# Fitting an antibody around the tail of ThiS

The only phenylalanine in this Bacillus ThiS sequence sits in its C-terminal tail, just before a closing run of glycines. In our starting antibody Fv, both the heavy (VH) and light (VL) domains lean against its ring. All structures here are computer models, and the binding outcomes are predicted from them rather than measured.

ThiS: MNIQLNGRKIEWRDDGGTIYDLLASYNLENRVVVVEKNRRIIGKDQYQTVKLEEHDVIEIVHFVGGG

Starting antibody: VH: EVQLVQSGAEVKKPGASVKVSCKASGYTFTDFIMHWVRQAPGQGLEWIGGIDPEIDFPYYRRKFQGRVTMTADTSTSTVYMELSSLRSEDTAVYYCARVAPGPGGIVVAFDYWGQGTLVTVSS VL: DVQVTQSPSSLSASVGDRVTITCRSSQSIYYEGYKNSASWYLHKPGKAPQLLIYDTSTRASGVPDRFSGSGSGTDFTLTISSLQPEDFATYYCLQLVRTQLTFGQGTKVEIK

This is the structural model for those sequences.
């Protein structure tokens, strides 16, 4: 399937998967991030239940500095 | 000491692209997120986007999505910002800025800034 | 459309004056485990911006005690308790509004 991630069209897995699966594919599953799906904030408690759909618009924001 | 050294001034025609570099030194490059901010003549500061160099993961202001690309080269500790389809309103000083260190969580601050790169778009 | 508005846009003041600048976003955003905050910058022509305050009230290294920050939610304040000659500049706040880092339009502090 095709989704838009941070302004870029990407080819994503055909079975859709979850927000958690998308985060894990970028090594973000254990990072502090803000996730928007189609202009709705997805809370961390929803990462494993909210699924990706064809033409979803996803924004993943990661601002954490050094430490 | 922390330093961010940017590439020199550019003059471009409308419709062209520009790529500005920001070379970091004095800290562990991959530990800190780098952002880009611009200021057009007579205007305020405008955030463009940022990139996490550890995982090569960019995020952009919606206004610039589709026209901006940010990349990082860890072998040279350098971040790049490329802006395409230039217009006269893209004339500005472009700054790279490092996210300030914090105890963790979301940090919304830039502690070190590059010297700025003037990009002039004129026909 | 999400915006961050500073008040005032400009002001005239004398050395020694107390100056207060406010920064207000158009929306309040809730994230689990996130509390909205602001950072403040001083900017002079021909120079890069300088961080003054981050995380709402924490002074950056080397920033004098006369600078203080406060606020919560969508409303934040920078206070300069006694203006010095080097403080005449333009001041910007920065907030995260939803997923977009957003600067206020700036406040120019001019000598009276």
């Amino acid at each position: 399937m095709n989704i838009q991630l941070n302004g870029r069209k990407i080819e994503w897995r055909d079975d859709g998967g979850t927000i958690y699966d998308l985060l894990a594919s970028y090594n973000l599953e254990n990072r502090v991030v803000v996730v928007e799906k189609n202009r709705r904030i997805i809370g961390k408690d929803q990462y494993q239940t909210v699924k990706l759909e064809e033409h979803d618009v996803i924004e993943i924001v990661h601002f954490v500095g050094g430490g | 000491e922390v330093q961010l050294v940017q590439s020199g001034a550019e003059v471009k025609k409308p419709g062209a692209s520009v790529k500005v570099s920001c070379k970091a030194s004095g800290y562990t490059f991959t530990d800190f997120i780098m952002h880009w901010v611009r200021q057009a003549p007579g205007q305020g500061l405008e955030w463009i986007g940022g990139i996490d160099p550890e995982i090569d993961f960019p995020y952009y202001r919606r206004k610039f999505q589709g026209r901006v690309t940010m990349t990082a080269d860890t072998s040279t500790s350098t971040v790049y910002m490329e802006l395409s389809s230039l217009r006269s309103e893209d004339t500005a000083v472009y700054y790279c800025a490092r996210v300030a260190p914090g105890p963790g969580g979301i940090v919304v601050a830039f502690d070190y800034w590059g010297q700025g790169t003037l990009v002039t778009v004129s026909s | 459309d999400v915006q961050v508005t500073q008040s005032p846009s400009s002001l005239s003041a004398s050395v020694g004056d107390r100056v207060t600048i406010t920064c207000r976003s158009s929306q309040s955003i809730y994230y689990e485990g996130y509390k909205n905050s602001a950072s403040w910058y001083l900017h002079k022509p021909g120079k890069a911006p300088q961080l003054l305050i981050y995380d709402t009230s924490t002074r950056a290294s080397g920033v004098p005690d006369r600078f203080s920050g406060s606020g919560s939610g969508t409303d934040f304040t920078l206070t300069i308790s006694s203006l010095q000659p080097e403080d005449f500049a333009t001041y910007y706040c920065l907030q995260l509004v939803r997923t977009q880092l957003t600067f206020g339009q700036g406040t120019k502090v001019e000598i009276k």

Numbering is sequential along each chain, without an antibody scheme. Antibody residues carry VH or VL, and all others belong to ThiS. Each step modifies the working design, the best one so far, and is compared with it.

## The tail and the neighboring strands

Step 1, VH G102->Y / VL L101->D, comes out level in the prediction. Like the glycine before it, the tyrosine only grazes the tail. The aspartate gives up leucine's packing against F63, and VH H35 also leaves that ring, while VL T99 picks up V34. The contacts don't explain why the losses cost so little. The starting design stays.

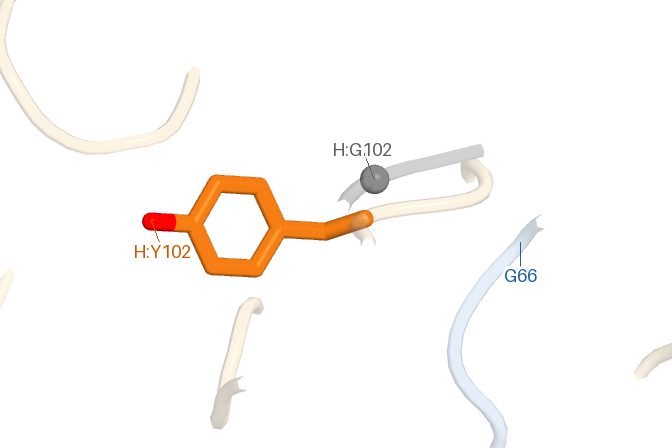
VH G102->Y beside ThiS G66, with the old side chain in gray, the new one in orange and the target in blue. Here and below, any dashes link polar atoms that lie close in one sampled model; the description keeps to bonds found in a majority of the models.

Step 2 tries VL R98->S, another predicted tie, and is set aside. Arginine forms a salt bridge with E36 and a hydrogen bond to the R39 backbone, whereas serine just hydrogen-bonds to E36. This salt bridge seems dispensable.

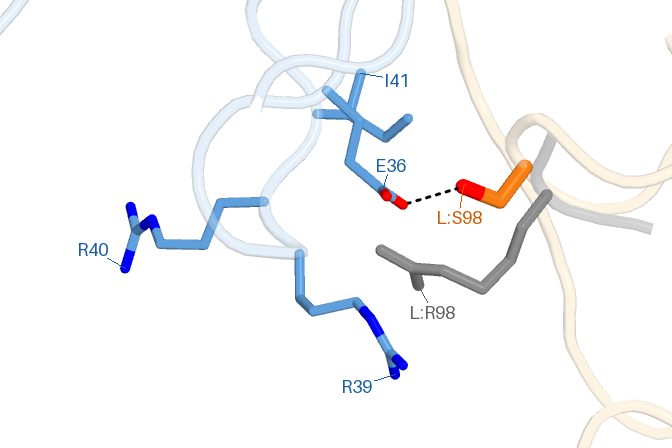
VL R98->S with ThiS E36, R39, R40 and I41.

With VH I33->A / VL R98->G, step 3 comes out far ahead in the prediction and becomes the working design. Isoleucine's packing against H62, F63 and V64 gives way to a backbone-to-backbone hydrogen bond between alanine and V64. VH G102 gains a similar bond with G65. The new VL glycine only brushes the target, and VH D52 and VH E54 lose their salt bridges to R31. A smaller side chain may let the tail's backbone draw closer, though either substitution could be behind the gain.

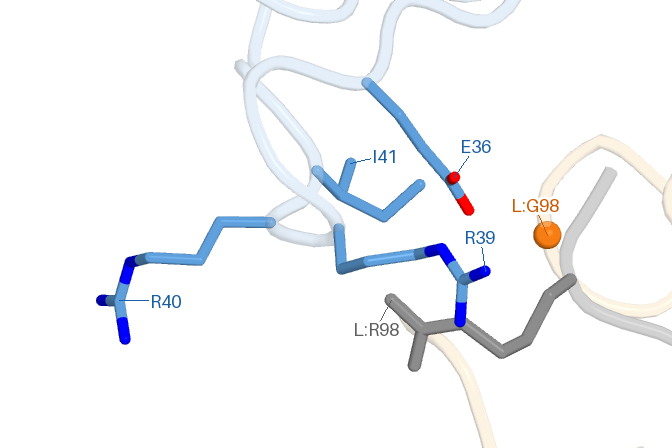
VL R98->G near ThiS E36, R39, R40 and I41.

In step 4, VH P101->A falls behind and is dropped. Both residues merely skim the tail, but the bond between VH G102 and G65 disappears. Proline's rigidity may help shape this loop, CDR-H3.

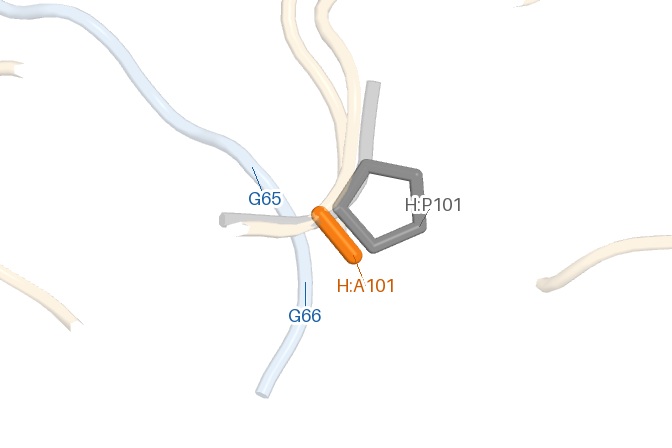
VH P101->A next to ThiS G65 and G66.

## The hydrophobic patches around Y26 and V32

Step 5, VH F57->P, lands far behind in the prediction. The phenylalanine, in CDR-H2, rests on Y26, L28 and I60. Proline keeps Y26 but trades the others for L5 and N6. It is probably too short to span this nonpolar patch, and it may strain the loop.

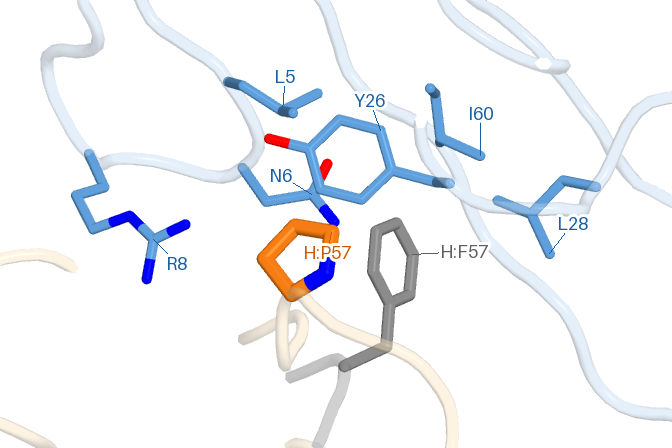
VH F57->P among ThiS L5, N6, Y26, L28 and I60.

Step 6 combines VH A33->I / VH F57->L and comes out behind. The restored isoleucine touches H62 and F63 but lacks the backbone bond to V64, while leucine reaches only Y26. Either loss could matter, and neither substitution is kept.

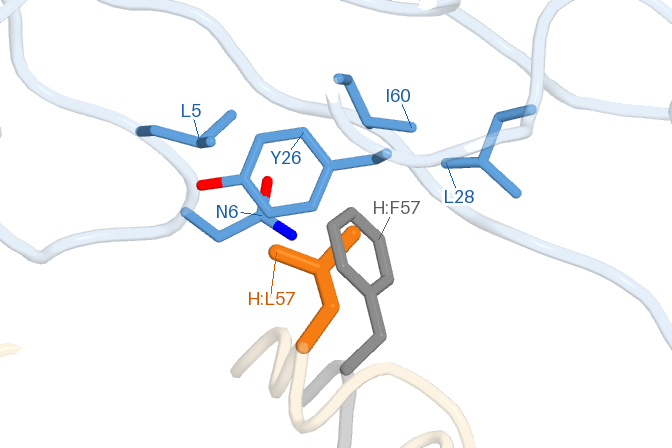
VH F57->L facing ThiS Y26, L28 and I60.

VH I106->L puts step 7 ahead in the prediction. Where isoleucine meets only V32, leucine reaches from CDR-H3 to V32, V34 and F63. The two are the same size, but leucine branches farther from the backbone, which seems to suit this surface enough to offset losing the bond between VH G102 and G65. The leucine joins the working design.

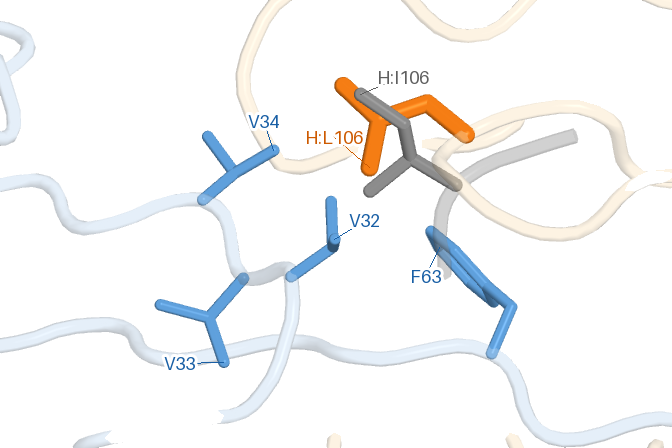
VH I106->L with ThiS V32, V33, V34 and F63.

Step 8, VH F57->N / VL Y34->G, trails the new working design by a wide margin. Asparagine hydrogen-bonds to N6 and still touches Y26, but lets go of L28 and I60. Glycine removes the tyrosine ring that lies against V32. The new polar contact apparently cannot make up for thinner packing on these patches.

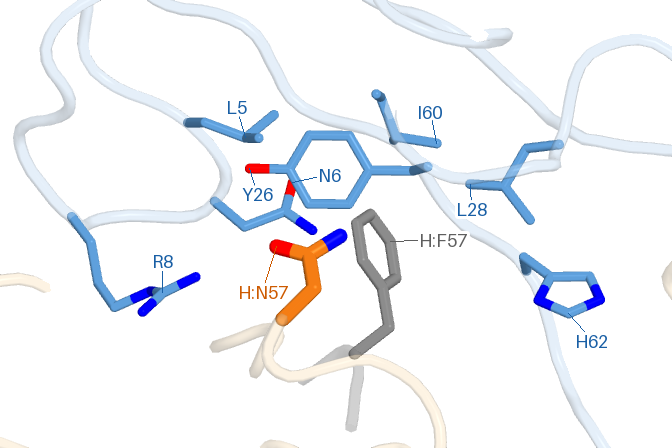
VH F57->N near ThiS N6, Y26, L28 and I60.

## The strand face, H62 and F63

In step 9, VL T99->W comes out behind. Threonine, in CDR-L3, nestles among V34, E36, E59 and V61, and tryptophan retains only the valines. Across the interface, VH F32 leaves the tail and VH A33 loses its bond to V64, suggesting that the bulky ring shifts how the antibody sits.

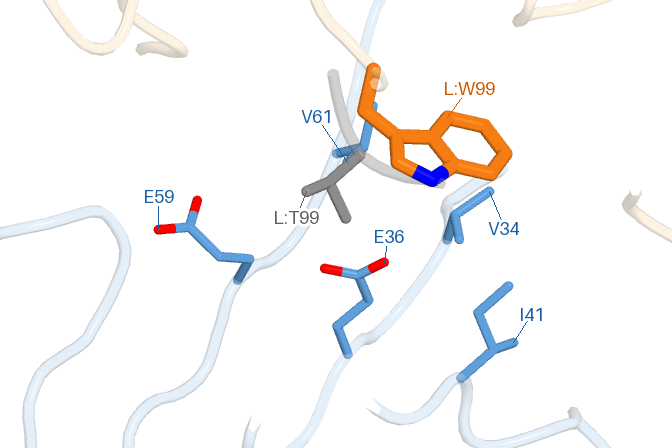
VL T99->W against ThiS V34, E36, E59 and V61.

The prediction places step 10, VH D31->E / VH D52->R, far behind. Glutamate preserves the backbone bond to G66 but no longer lies snugly against G66 and G67. Arginine abandons aspartate's hydrogen bond and packing with H62 to touch V64, and VH Y59 loses its bond to the H62 backbone. Disruption around the histidine is a plausible cause, though the substitutions aren't tested separately.

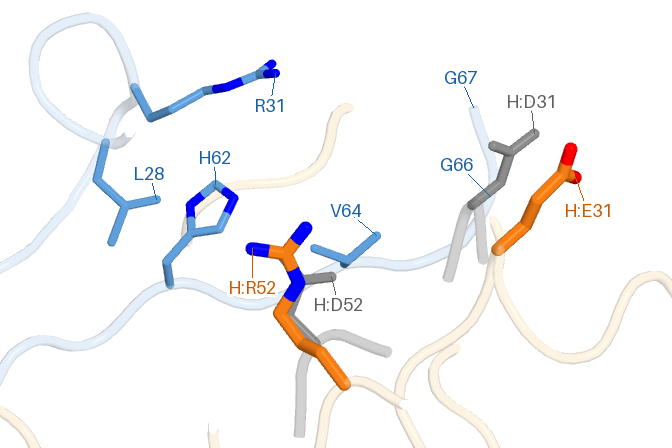
VH D31->E / VH D52->R with ThiS R31, H62, V64, G66 and G67.

Step 11, VH G105->L / VL L96->F, also ends up behind. The new leucine settles on V32, which glycine only grazes, and phenylalanine adds V34 and V61 to its position's contact with F63. Meanwhile, VL Y34 loses V32. The added packing doesn't explain the result, although crowding or reduced loop flexibility might.

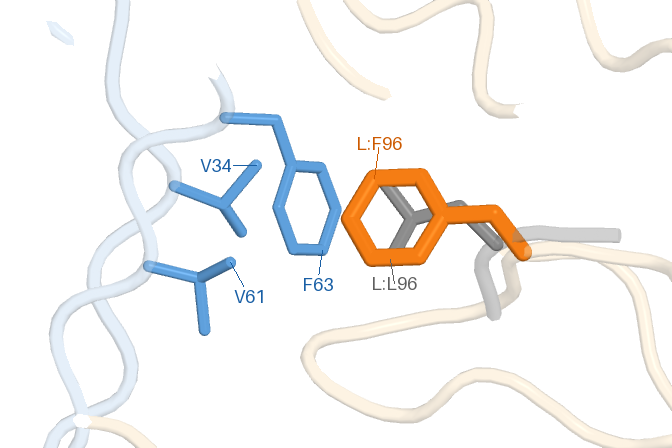
VL L96->F beside ThiS V34, V61 and F63.

Step 12 introduces VH A33->E / VH V108->I and loses ground in the prediction. Glutamate keeps the backbone bond to V64, adds another hydrogen bond there and presses against F63 and V64. Isoleucine touches F63 as valine does. However, VH Y59 loses its bond to H62, and VL Y34 leaves V32. Placing a charge against nonpolar residues may cost more than the new contacts return.

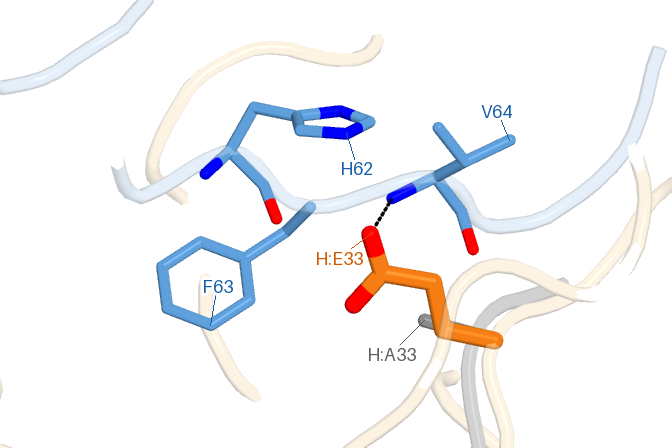
VH A33->E, from step 12, with ThiS H62, F63 and V64.

Step 13, VH A33->E / VH V108->P, comes out far behind. Glutamate again meets F63 and V64, now without the extra hydrogen bond, and VH Y59 again loses its bond to H62. Proline still touches F63. Only VH position 108 differs from step 12, so the larger drop points to proline, perhaps through its constraint on the CDR-H3 backbone.

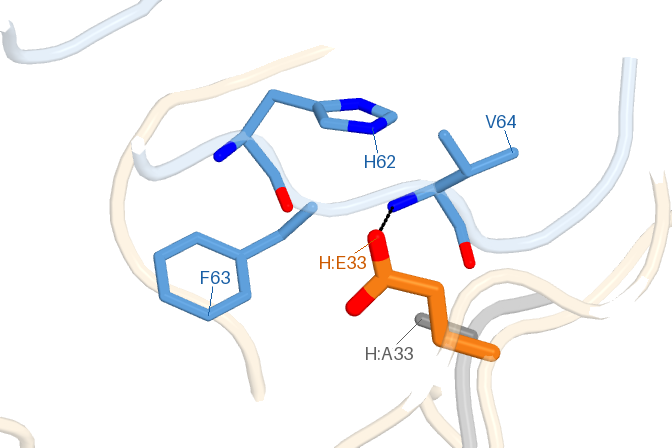
VH A33->E, from step 13, alongside ThiS H62, F63 and V64.

VH D52->Q / VL T99->F leaves step 14 far behind as well. Glutamine loses H62 and scarcely reaches V64. Phenylalanine keeps V34 and V61 and gains I41, but gives up E36 and E59. This echoes steps 9 and 10, hinting that both positions suit short polar side chains.

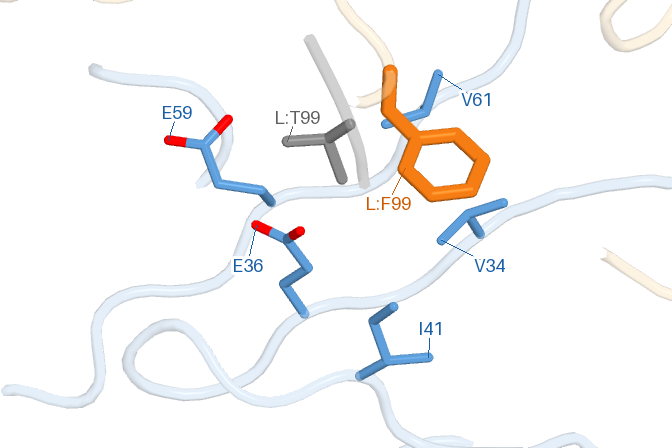
VL T99->F among ThiS V34, E36, I41, E59 and V61.

## The rings against Y26 and V32

Step 15, VH F57->W / VL Y34->F, comes out behind in the prediction. Tryptophan holds Y26, L28 and I60 while adding L5 and a hydrogen bond to the I60 backbone. The VL phenylalanine, lacking tyrosine's hydroxyl, loses V32 and finds no lasting partner. That loss or tryptophan's bulk could be responsible.

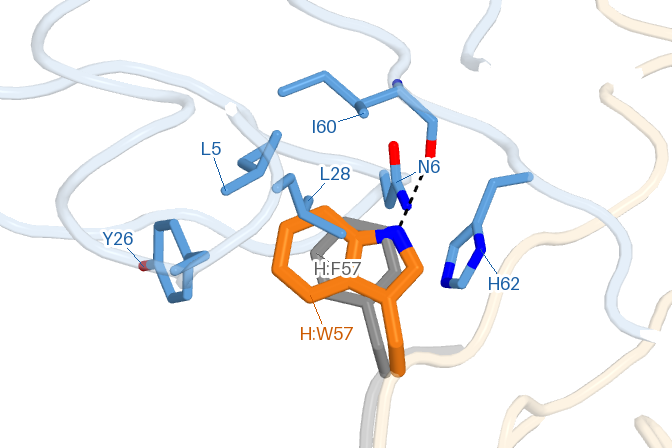
VH F57->W with ThiS L5, Y26, L28 and I60.

## What ThiS wants from a binder

The best design overall is that of step 7, which carries VH I33->A / VH I106->L / VL R98->G and comes out far ahead of the start in the prediction.

Final antibody: VH: EVQLVQSGAEVKKPGASVKVSCKASGYTFTDFAMHWVRQAPGQGLEWIGGIDPEIDFPYYRRKFQGRVTMTADTSTSTVYMELSSLRSEDTAVYYCARVAPGPGGLVVAFDYWGQGTLVTVSS VL: DVQVTQSPSSLSASVGDRVTITCRSSQSIYYEGYKNSASWYLHKPGKAPQLLIYDTSTRASGVPDRFSGSGSGTDFTLTISSLQPEDFATYYCLQLVGTQLTFGQGTKVEIK

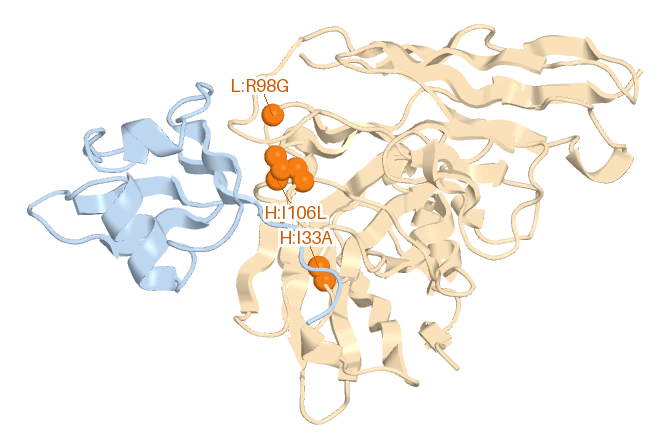
The whole final complex, with ThiS in pale blue, the antibody in pale orange and the side chains that differ from the start as orange spheres.

Along the tail, the predictions favor backbone hydrogen bonds, from VH D31 to G66 and from a small alanine at VH 33 to V64. That alanine arrives together with glycine at VL 98, where a salt bridge appears unnecessary. They also favor nonpolar side chains of matching shape: leucine at VH 106 to span V32, V34 and F63, and phenylalanine at VH 57 to cover Y26, L28 and I60. VH V108 and VL L96 help enclose F63, while VL Y34 rests on V32.

Short polar residues appear to suit VH 52, where aspartate holds H62, and VL 99, where threonine sits between valines and glutamates. Proline is preferred over alanine at VH 101, despite making little contact.

The predictions argue against proline at VH 57 or VH 108 and a large ring at VL 99. Less directly, since the evidence comes from paired substitutions, they discourage bulk or charge at VH 33 and longer side chains at VH 52. On this surface, extra contacts alone do not ensure better predicted binding.